Interviewer: The target is Arginase-1: MCPLSFRVTAGDKQLDTVPVQQKESGDSMSSKPKSIGIIGAPFSKGQPRGGVEKGPAALRSAGLVEKLKETEYDVKDYGDLAFADVPNDCSFQIVKNPRSVGKADEQLAGVVAEVQKSGRVSVVLGGDHSYIIKTLGIKYFSMTEVDKLGIGKVMEETFSYLLGRKKRPIHLSFDVDGLDPAFTPATGTPVLGGLSYREGLYITEEIYKTGLLSGLDIMEVNPALGKTPEEVARTVNTAVALTLSCFGTAREGNHKPGVDYLNPPK

The starting nanobody, numbered sequentially like the target, is: EVQLVESGGGLVQAGGSLRLFCAASGFTSDYRYKAWLRQAPGKRREWVALIMSQDLTLYADSVKDRFTISRDNAKNTVSLQMNSLKPEDTAIYFCARITMPGDALWGQGTQVTVSS

The predicted pose of the binder on its target:
């Protein structure tokens, strides 16, 4: 269950020519302002009535791009992939085969690679999680492990497993289906007893703290499945909050990133 | 302070059309979810339409293909075009603005009556 909620991978495929360097922590933010590249992937599992293909538009309409631009990051929006650019969309509907899904995955991977080669963290606004991003070194957790260890220890073990003694680019793929439907009701496969809102924010905050995020996918927002306008807003706003948290936006009641109020320097 | 005022309600015969308007004063960009709801006599309030952008609209099944929600950002208004009206559409229609779960503003409503 937990691995379906989010996936963290470590690899350097997209960054082989621009390696992630180890840097000592400084007295301020340890890196220069970084860049973000936003890519919409309005893909549904070849089913035209899924509604999840509207996820990218909902996230944009909620002001995600504008809110990211209010940070110190330089943001470029690459637009949505033209899913209809596959010329045989009737074969999409008739055949429903992995070749058509695989072609969309190839197009997405190419755009992500371009964004990352330009020095930007890729942010994929997804539809359906069915498309596959090739990954190296995946760690899986169940909700039993989250219950037993707590999200703090789960994240420590995740980083220990994926990074060990090396710094590598990290990719986070976050399916909002994995949060309890109290927080993200407008999703296709809600999981009662999934991650809490706080656990979701903890994951994204810890990813930000690594300084190693190279790519982010936010998946499975489906506005068509909200039973009320409030359910749509709740789901979309939660996904926006998780995305902003990946880039250093502090939740209410937390310290600013990089400030340790319990152990302030003198 | 944001205030919402609906207008355009009235009496219309079945099969007819009506256009409702919702104007907002003091609007902020944080009110990105705009909706119409309705409440028929003796019934619970139900949602009718939601707009997030001109290209992202959602409708209740009971009004799909008959009603169209749209927005005019220059005038800070949201409208609901209602075609092929039925007596079952008789209700008080409310506009709403939603930013966060639990943060919704409602208008006073406008009466729509569809005679058979």
């Amino acid at each position: 269950m937990c691995p379906l909620s989010f996936r963290v991978t470590a690899g350097d495929k997209q960054l082989d020519t621009v390696p992630v360097q180890q840097k000592e922590s400084g007295d301020s933010m340890s890196s220069k302002p970084k860049s973000i590249g936003i890519i919409g992937a309005p893909f549904s599992k070849g089913q035209p009535r899924g509604g999840v293909e509207k996820g990218p538009a909902a996230l944009r309409s909620a002001g995600l791009v504008e809110k990211l631009k209010e940070t110190e990051y330089d943001v470029k929006d690459y637009g949505d992939l033209a899913f209809a650019d596959v010329p045989n969309d009737c074969s999409f509907q008739i055949v429903k085969n992995p070749r058509s899904v695989g072609k969309a995955d190839e197009q997405l991977a190419g755009v992500v690679a371009e964004v990352q080669k330009s020095g930007r963290v890729s942010v994929v606004l997804g539809g359906d999680h069915s498309y596959i991003i090739k990954t190296l070194g995946i760690k899986y957790f169940s909700m039993t492990e989250v219950d037993k260890l707590g999200i703090g220890k789960v994240m420590e073990e995740t980083f220990s497993y994926l990074l060990g003694r090396k710094k590598r680019p990290i990719h986070l793929s976050f399916d909002v289906d994995g949060l309890d439907p109290a927080f993200t009701p407008a999703t296709g496969t809600p999981v009662l007893g999934g991650l809490s809102y706080r656990e979701g924010l903890y994951i994204t905050e810890e990813i930000y703290k690594t300084g190693l995020l190279s790519g982010l996918d936010i998946m499975e927002v489906n506005p068509a499945l909200g039973k009320t306008p409030e359910e749509v807003a709740r789901t979309v706003n939660t996904a926006v909050a998780l995305t902003l948290s990946c880039f250093g936006t502090a939740r209410e009641g937390n310290h600013k990133p990089g400030v340790d109020y319990l152990n302030p320097p003198k | 302070e944001v205030q919402l005022v609906e207008s355009g309600g009235g009496l219309v015969q079945a099969g007819g059309s009506l256009r409702l308007f919702c104007a907002a004063s003091g609007f902020t960009s944080d009110y990105r979810y705009k909706a119409w709801l309705r409440q028929a006599p003796g019934k619970r309030r139900e949602w009718v339409a939601l707009i997030m952008s001109q290209d992202l609209t959602l409708y209740a099944d009971s009004v799909k293909d008959r009603f169209t929600i749209s927005r005019d950002n220059a005038k800070n208004t949201v409208s609901l075009q209602m075609n092929s009206l039925k007596p079952e559409d008789t209700a008080i229609y409310f506009c709403a603005r939603i930013t966060m779960p639990g943060d919704a503003l409602w208008g006073q409503g406008t009466q729509v009556t569809v005679s058979s």

Designer: All structures and binding effects here are computed, not measured.

Interviewer: Assume R32D, D55E and A104S go into the binder. Is binding predicted to drop?

Designer: No, it's predicted to rise, and this mutant becomes the template. Binder Arg32 rests against target Ala62, whereas Asp32 has no lasting contact, and position 55 has none before or after. Ser104 adds a hydroxyl that hydrogen-bonds to target Glu230, where alanine had no partner. The pose also shifts: binder Tyr31 settles against target Ala62, Gly63 and Glu66, while binder Tyr33 loses its packing against target Asn237. No single substitution can take the credit.

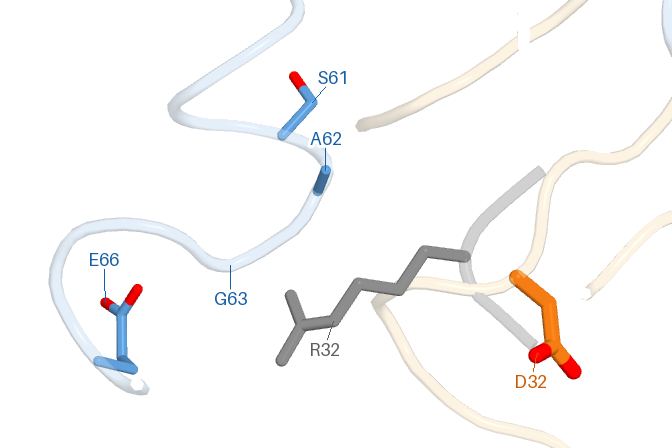
R32D near target Ser61, Ala62, Gly63 and Glu66, with the old side chain gray, the new one orange and the target residues blue. Here and below, any dashes link polar atoms that lie close in one sampled model; only those that persist from model to model count as bonds in the text.

Interviewer: Could M52L weaken the interaction?

Designer: Unlikely; it's predicted to strengthen it, so Leu52 joins the template. In CDR2, both methionine and leucine lie against target Ala58 and Ser61, and binder Tyr33 now regains its packing with target Asn237. Leucine may fill this spot with less flexibility to give up, though the similar contacts leave the reason open.

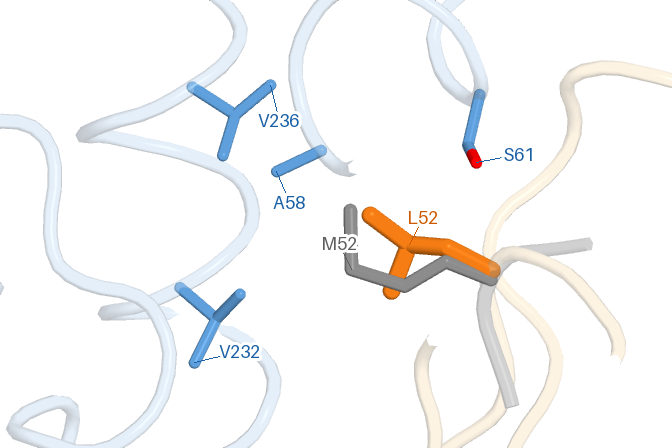
M52L with target Ala58, Ser61, Val232 and Val236.

Interviewer: Is a mutant with Y31F, Y33A and S104G worth synthesizing for tighter binding?

Designer: No, it's predicted to bind far worse, and the template stays. There, binder Tyr31 covers target Ala62, Gly63 and Glu66, and binder Ser104 only grazes target Glu230. Binder Tyr33 meets target Ala233, Val236 and Asn237, hydrogen-bonding to the last. The mutant has no reliable pose to compare. Losing the ring at 33 is a plausible cause, but the other substitutions may contribute.

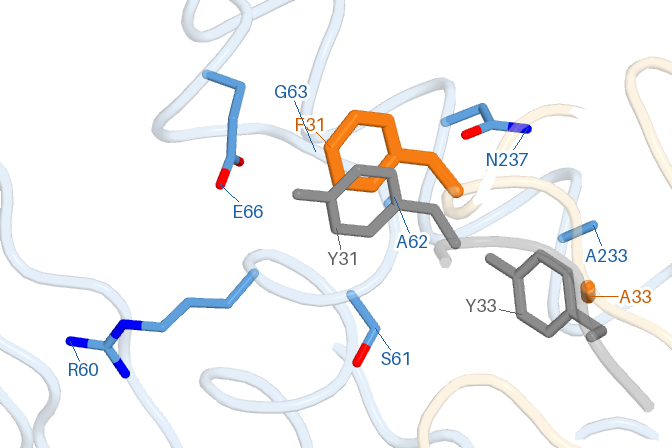
Y31F and Y33A with target residues including Ala62, Gly63, Glu66, Ala233 and Asn237.

Interviewer: Relative to the template, would L58G be expected to raise or lower binding?

Designer: Lower it sharply, by prediction, so leucine stays. Binder Leu58 sits against target Pro223, Ala224 and Val232, a nonpolar patch well suited to an aliphatic side chain. With glycine, the binder can't be placed with confidence. Presumably it misses that hydrophobic cover, and a looser backbone may add to the cost.

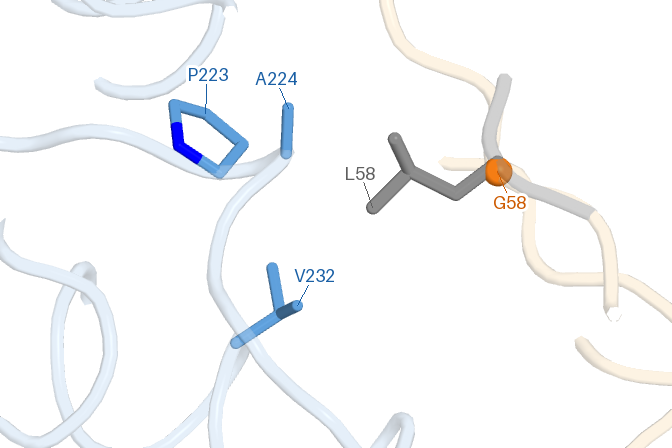
L58G laid onto the template's pose, with target Pro223, Ala224 and Val232.

Interviewer: Would Y33F compromise the binder's hold?

Designer: Unlikely; the modelled hold tightens, and Phe33 is carried forward. Removing the hydroxyl ends the hydrogen bond to target Asn237, and the packing there goes too. The ring keeps target Ala233 and Val236 and adds Ser61 and Ala62, bridging two helical stretches. This largely nonpolar site seems to reward the ring's fit more than the hydrogen bond.

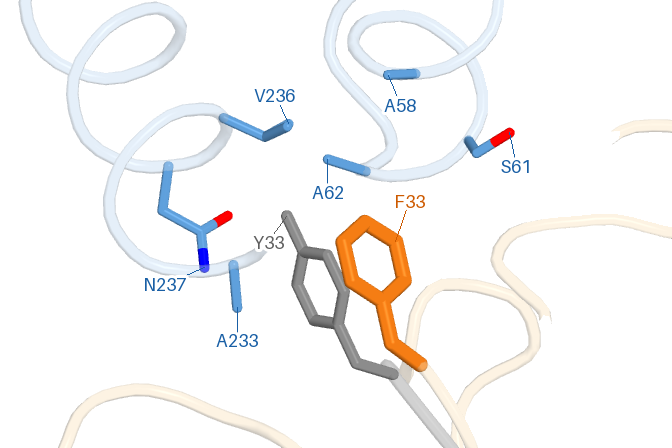
Y33F with target Ala58, Ser61, Ala62, Ala233, Val236 and Asn237.

Interviewer: Compare the M100L mutant with the template: which binds more tightly?

Designer: Neither; they look about equal in the predictions, and the template keeps Met100. Either side chain at this CDR3 position leans on target Asn237. They are similar in size and both nonpolar, so that contact apparently has little to choose between them.

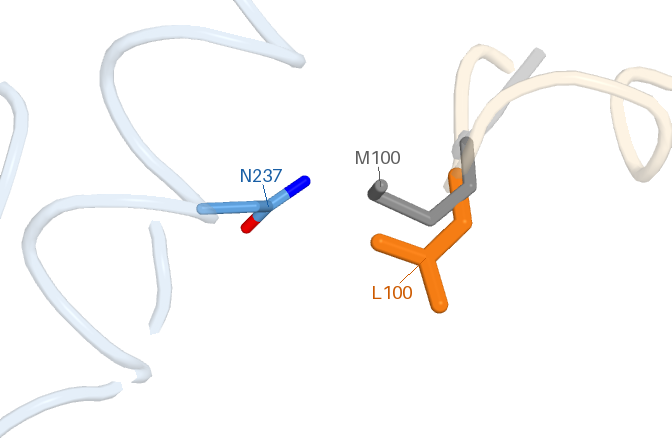
M100L beside target Asn237.

Interviewer: Suppose D30I, Q54E, T57A and D103N come in together. Does predicted binding fall?

Designer: No, it's predicted to rise, and all four enter the template. Binder Asp30 just brushes target Ser61, Ile30 has no steady contact, and the other positions have none in either form. Elsewhere, binder Ser53 gains packing against target Ser61 and binder Ser104 recovers its hydrogen bond to target Glu230, while binder Leu56 leaves target Lys54. The benefit may be indirect, since the new side chains' own contacts don't explain it.

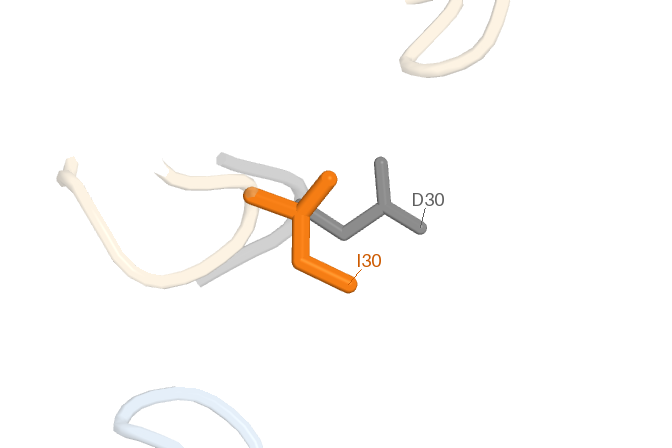
D30I, with no target residue close enough to be drawn.

Interviewer: Could S53L, L56E and M100Q weaken the interaction?

Designer: Yes, they're predicted to weaken it, so none is kept. Binder Leu53 touches target Arg60 and Ser61 but loses serine's hydrogen bond to Ser61. Binder Leu56 covers target Ala57 and Ala58; glutamate keeps only Ala57 of that pair and forms a salt bridge with target Lys54. At 100, packing against target Arg234 gives way to a hydrogen bond with target Lys67. Packing shifts elsewhere too, with binder Leu37 replacing Leu50 against target Pro229. The new polar links may be too exposed to water to repay what is lost.

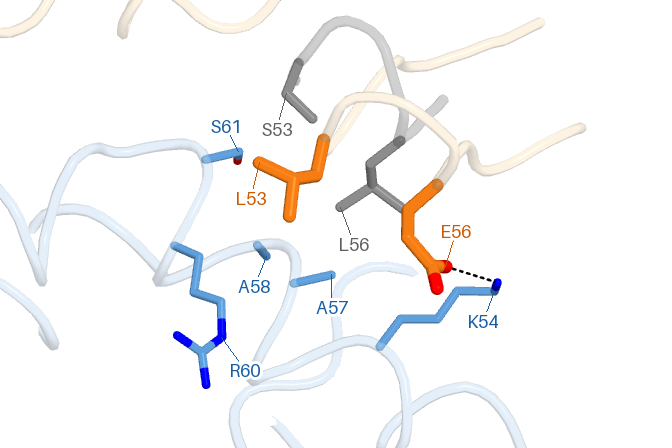
L56E and S53L with target Lys54, Ala57, Ala58, Arg60 and Ser61.

Interviewer: If I want tighter binding, is the mutant with L52V, S53A, T99I and P101Y worth making?

Designer: No, its computed binding is worse, and the template is unchanged. The shorter Val52 touches target Ser61 instead of Ala58. Binder Ala53 still meets Ser61 but has no hydroxyl to bond with it. In CDR3, position 99 swaps glancing contacts with target Ala233 and Asn237 for one with Glu230, and Tyr101 rests on target Arg234 as proline does. Binder Phe33 and Met100 gain contacts, while binder Leu56 loses target Ala57. The missing hydrogen bond is a suspect, but it isn't isolated here.

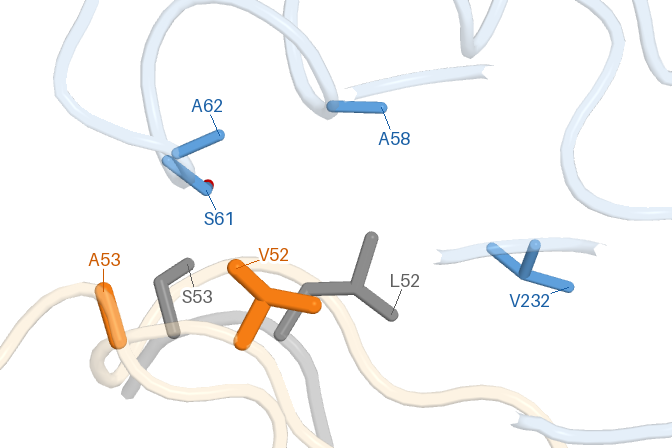
L52V and S53A with target Ala58, Ser61, Ala62 and Val232.

Interviewer: Against the template, would A35V raise or lower binding?

Designer: It's expected to lower it, so Ala35 remains. Both side chains contact target Pro229. With valine, binder Tyr31 gains a hydrogen bond to target Glu66 and binder Leu56 reaches target Lys54. However, binder Ile98 and Ser104 lose their packing and hydrogen bond, respectively, with target Glu230, and binder Ser53 loses packing against target Ser61. The extra bulk may push on the rigid proline and change how the binder sits.

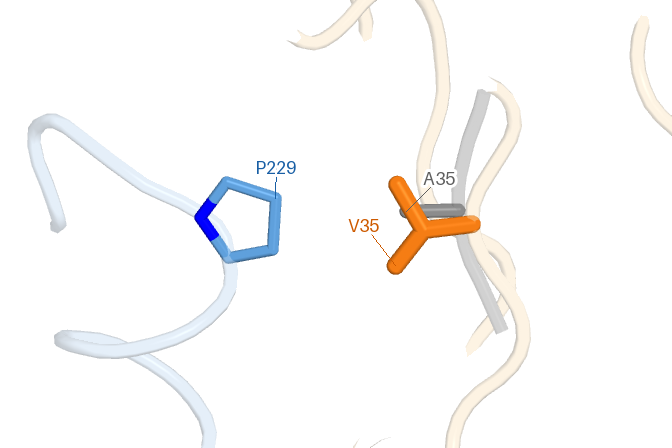
A35V beside target Pro229.

Interviewer: Is S53G likely to compromise the hold on the target?

Designer: Yes, severely in the prediction, and serine is retained. Binder Ser53 both nestles against and hydrogen-bonds to target Ser61, which glycine hardly reaches. Binder Phe33 and Leu52 rearrange their contacts, and binder Leu56 loses target Ala57. As a lone substitution, this points to the serine itself, probably through its hydrogen bond, although glycine may also loosen CDR2.

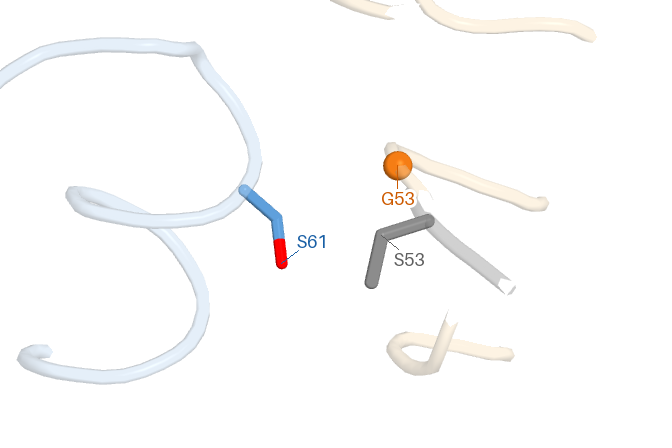
S53G beside target Ser61.

Interviewer: Which binds more tightly, the template or a mutant with L50V, S53H, L58Y and T99F?

Designer: The template, by a wide predicted margin, so it stays. Its Leu50 lies against target Pro229 and Val232, and its Leu58 against target Pro223 and Val232. Its Ser53 bonds to target Ser61, and its Thr99 skims target Ala233 and Asn237. The mutant yields no dependable pose. Shrinking one side chain while putting rings at three other positions may spoil the fit, but the blame can't be divided.

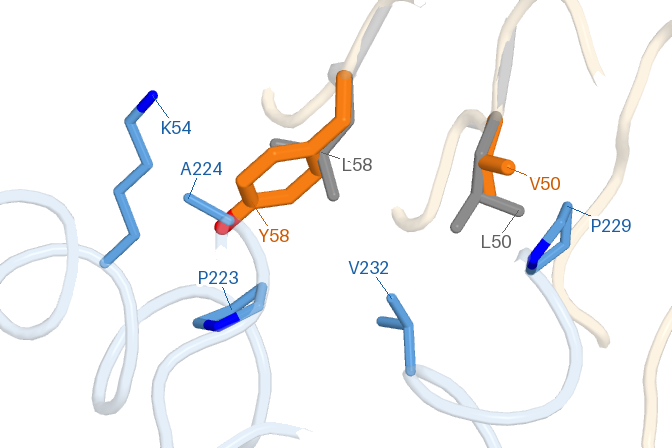
L58Y and L50V laid onto the template's pose, with target Lys54, Pro223, Ala224, Pro229 and Val232.

Interviewer: Assume L52R is introduced. Is binding predicted to drop?

Designer: Yes, it's predicted to drop steeply, and Leu52 is kept. That leucine contacts target Ala58, while the arginine mutant has no clear placement. A long, charged side chain is probably hard to bury against this small nonpolar residue, which would fit with methionine being tolerated and leucine preferred.

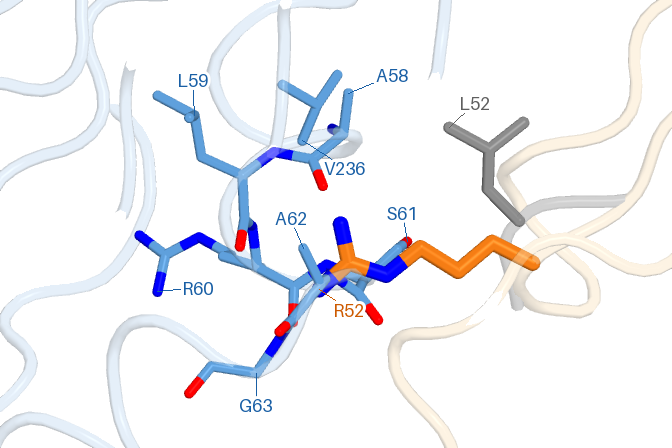
L52R laid onto the template's pose, with target residues including Ala58, Arg60, Ser61, Ala62 and Val236.

Interviewer: Could Y31Q, S53R, I98F and M100I weaken the interaction?

Designer: Yes, predicted binding is much weaker, and the template stands. Its Tyr31 spreads over target Ala62, Gly63 and Glu66, and its Ser53 bonds to target Ser61. Its Ile98 meets target Pro229 and Glu230, and its Met100 meets target Arg234. The mutant's pose is too uncertain to give new contacts. Replacing Ser53 fits the earlier losses, but removing a ring at 31 or reshaping CDR3 could also matter.

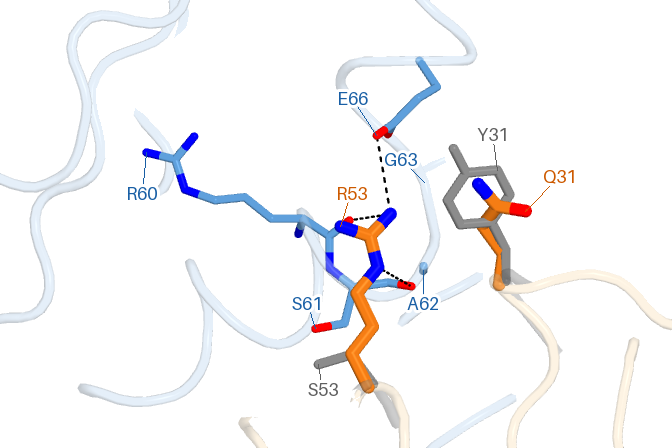
Y31Q and S53R with target Arg60, Ser61, Ala62, Gly63 and Glu66.

Interviewer: Which design comes out best overall?

Designer: The one with D30I, R32D, Y33F, M52L, Q54E, D55E, T57A, D103N and A104S. It's predicted to bind far better than the starting nanobody, with a confidently modelled interface.

Its sequence is: EVQLVESGGGLVQAGGSLRLFCAASGFTSIYDFKAWLRQAPGKRREWVALILSEELALYADSVKDRFTISRDNAKNTVSLQMNSLKPEDTAIYFCARITMPGNSLWGQGTQVTVSS

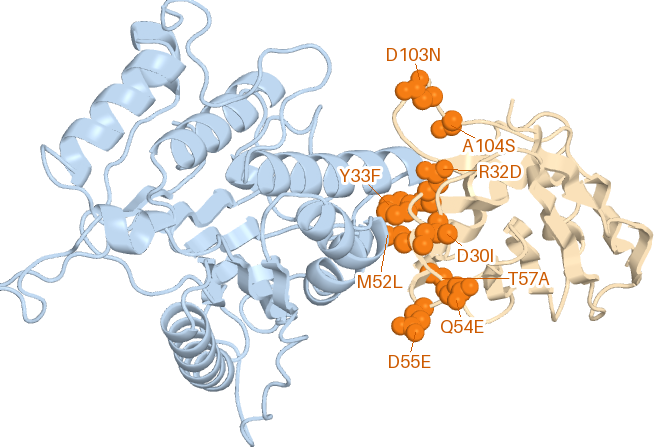
The whole final complex, with the target pale blue, the binder pale orange and side chains that differ from the start as orange spheres.

Interviewer: What does this target want from a binder?

Designer: The predictions favor close nonpolar packing across two helical stretches. In CDR1, that means Phe33 bridging target Ala62 and Val236, Tyr31 over target Ala62, Gly63 and Glu66, and a small Ala35 against target Pro229. In CDR2, it means leucines at 52 and 56 on target Ala58, and at 50 and 58 around target Val232. Binder Trp47 and Ile98 also meet target Pro229, and binder Met100 and Pro101 rest on target Arg234, with leucine doing about as well at 100.

Among polar contacts, binder Ser53 with target Ser61 has the strongest support. Binder Ser104 also bonds to target Glu230, and binder Trp47 to the backbone of target Lys227, though neither is examined alone. The predictions argue against glycine at 53 or 58, arginine at 52, valine's extra bulk at 35 and a hydroxyl on the ring at 33. More tentatively, they favor keeping the existing packing and the Ser53 hydrogen bond over trading them for new polar contacts.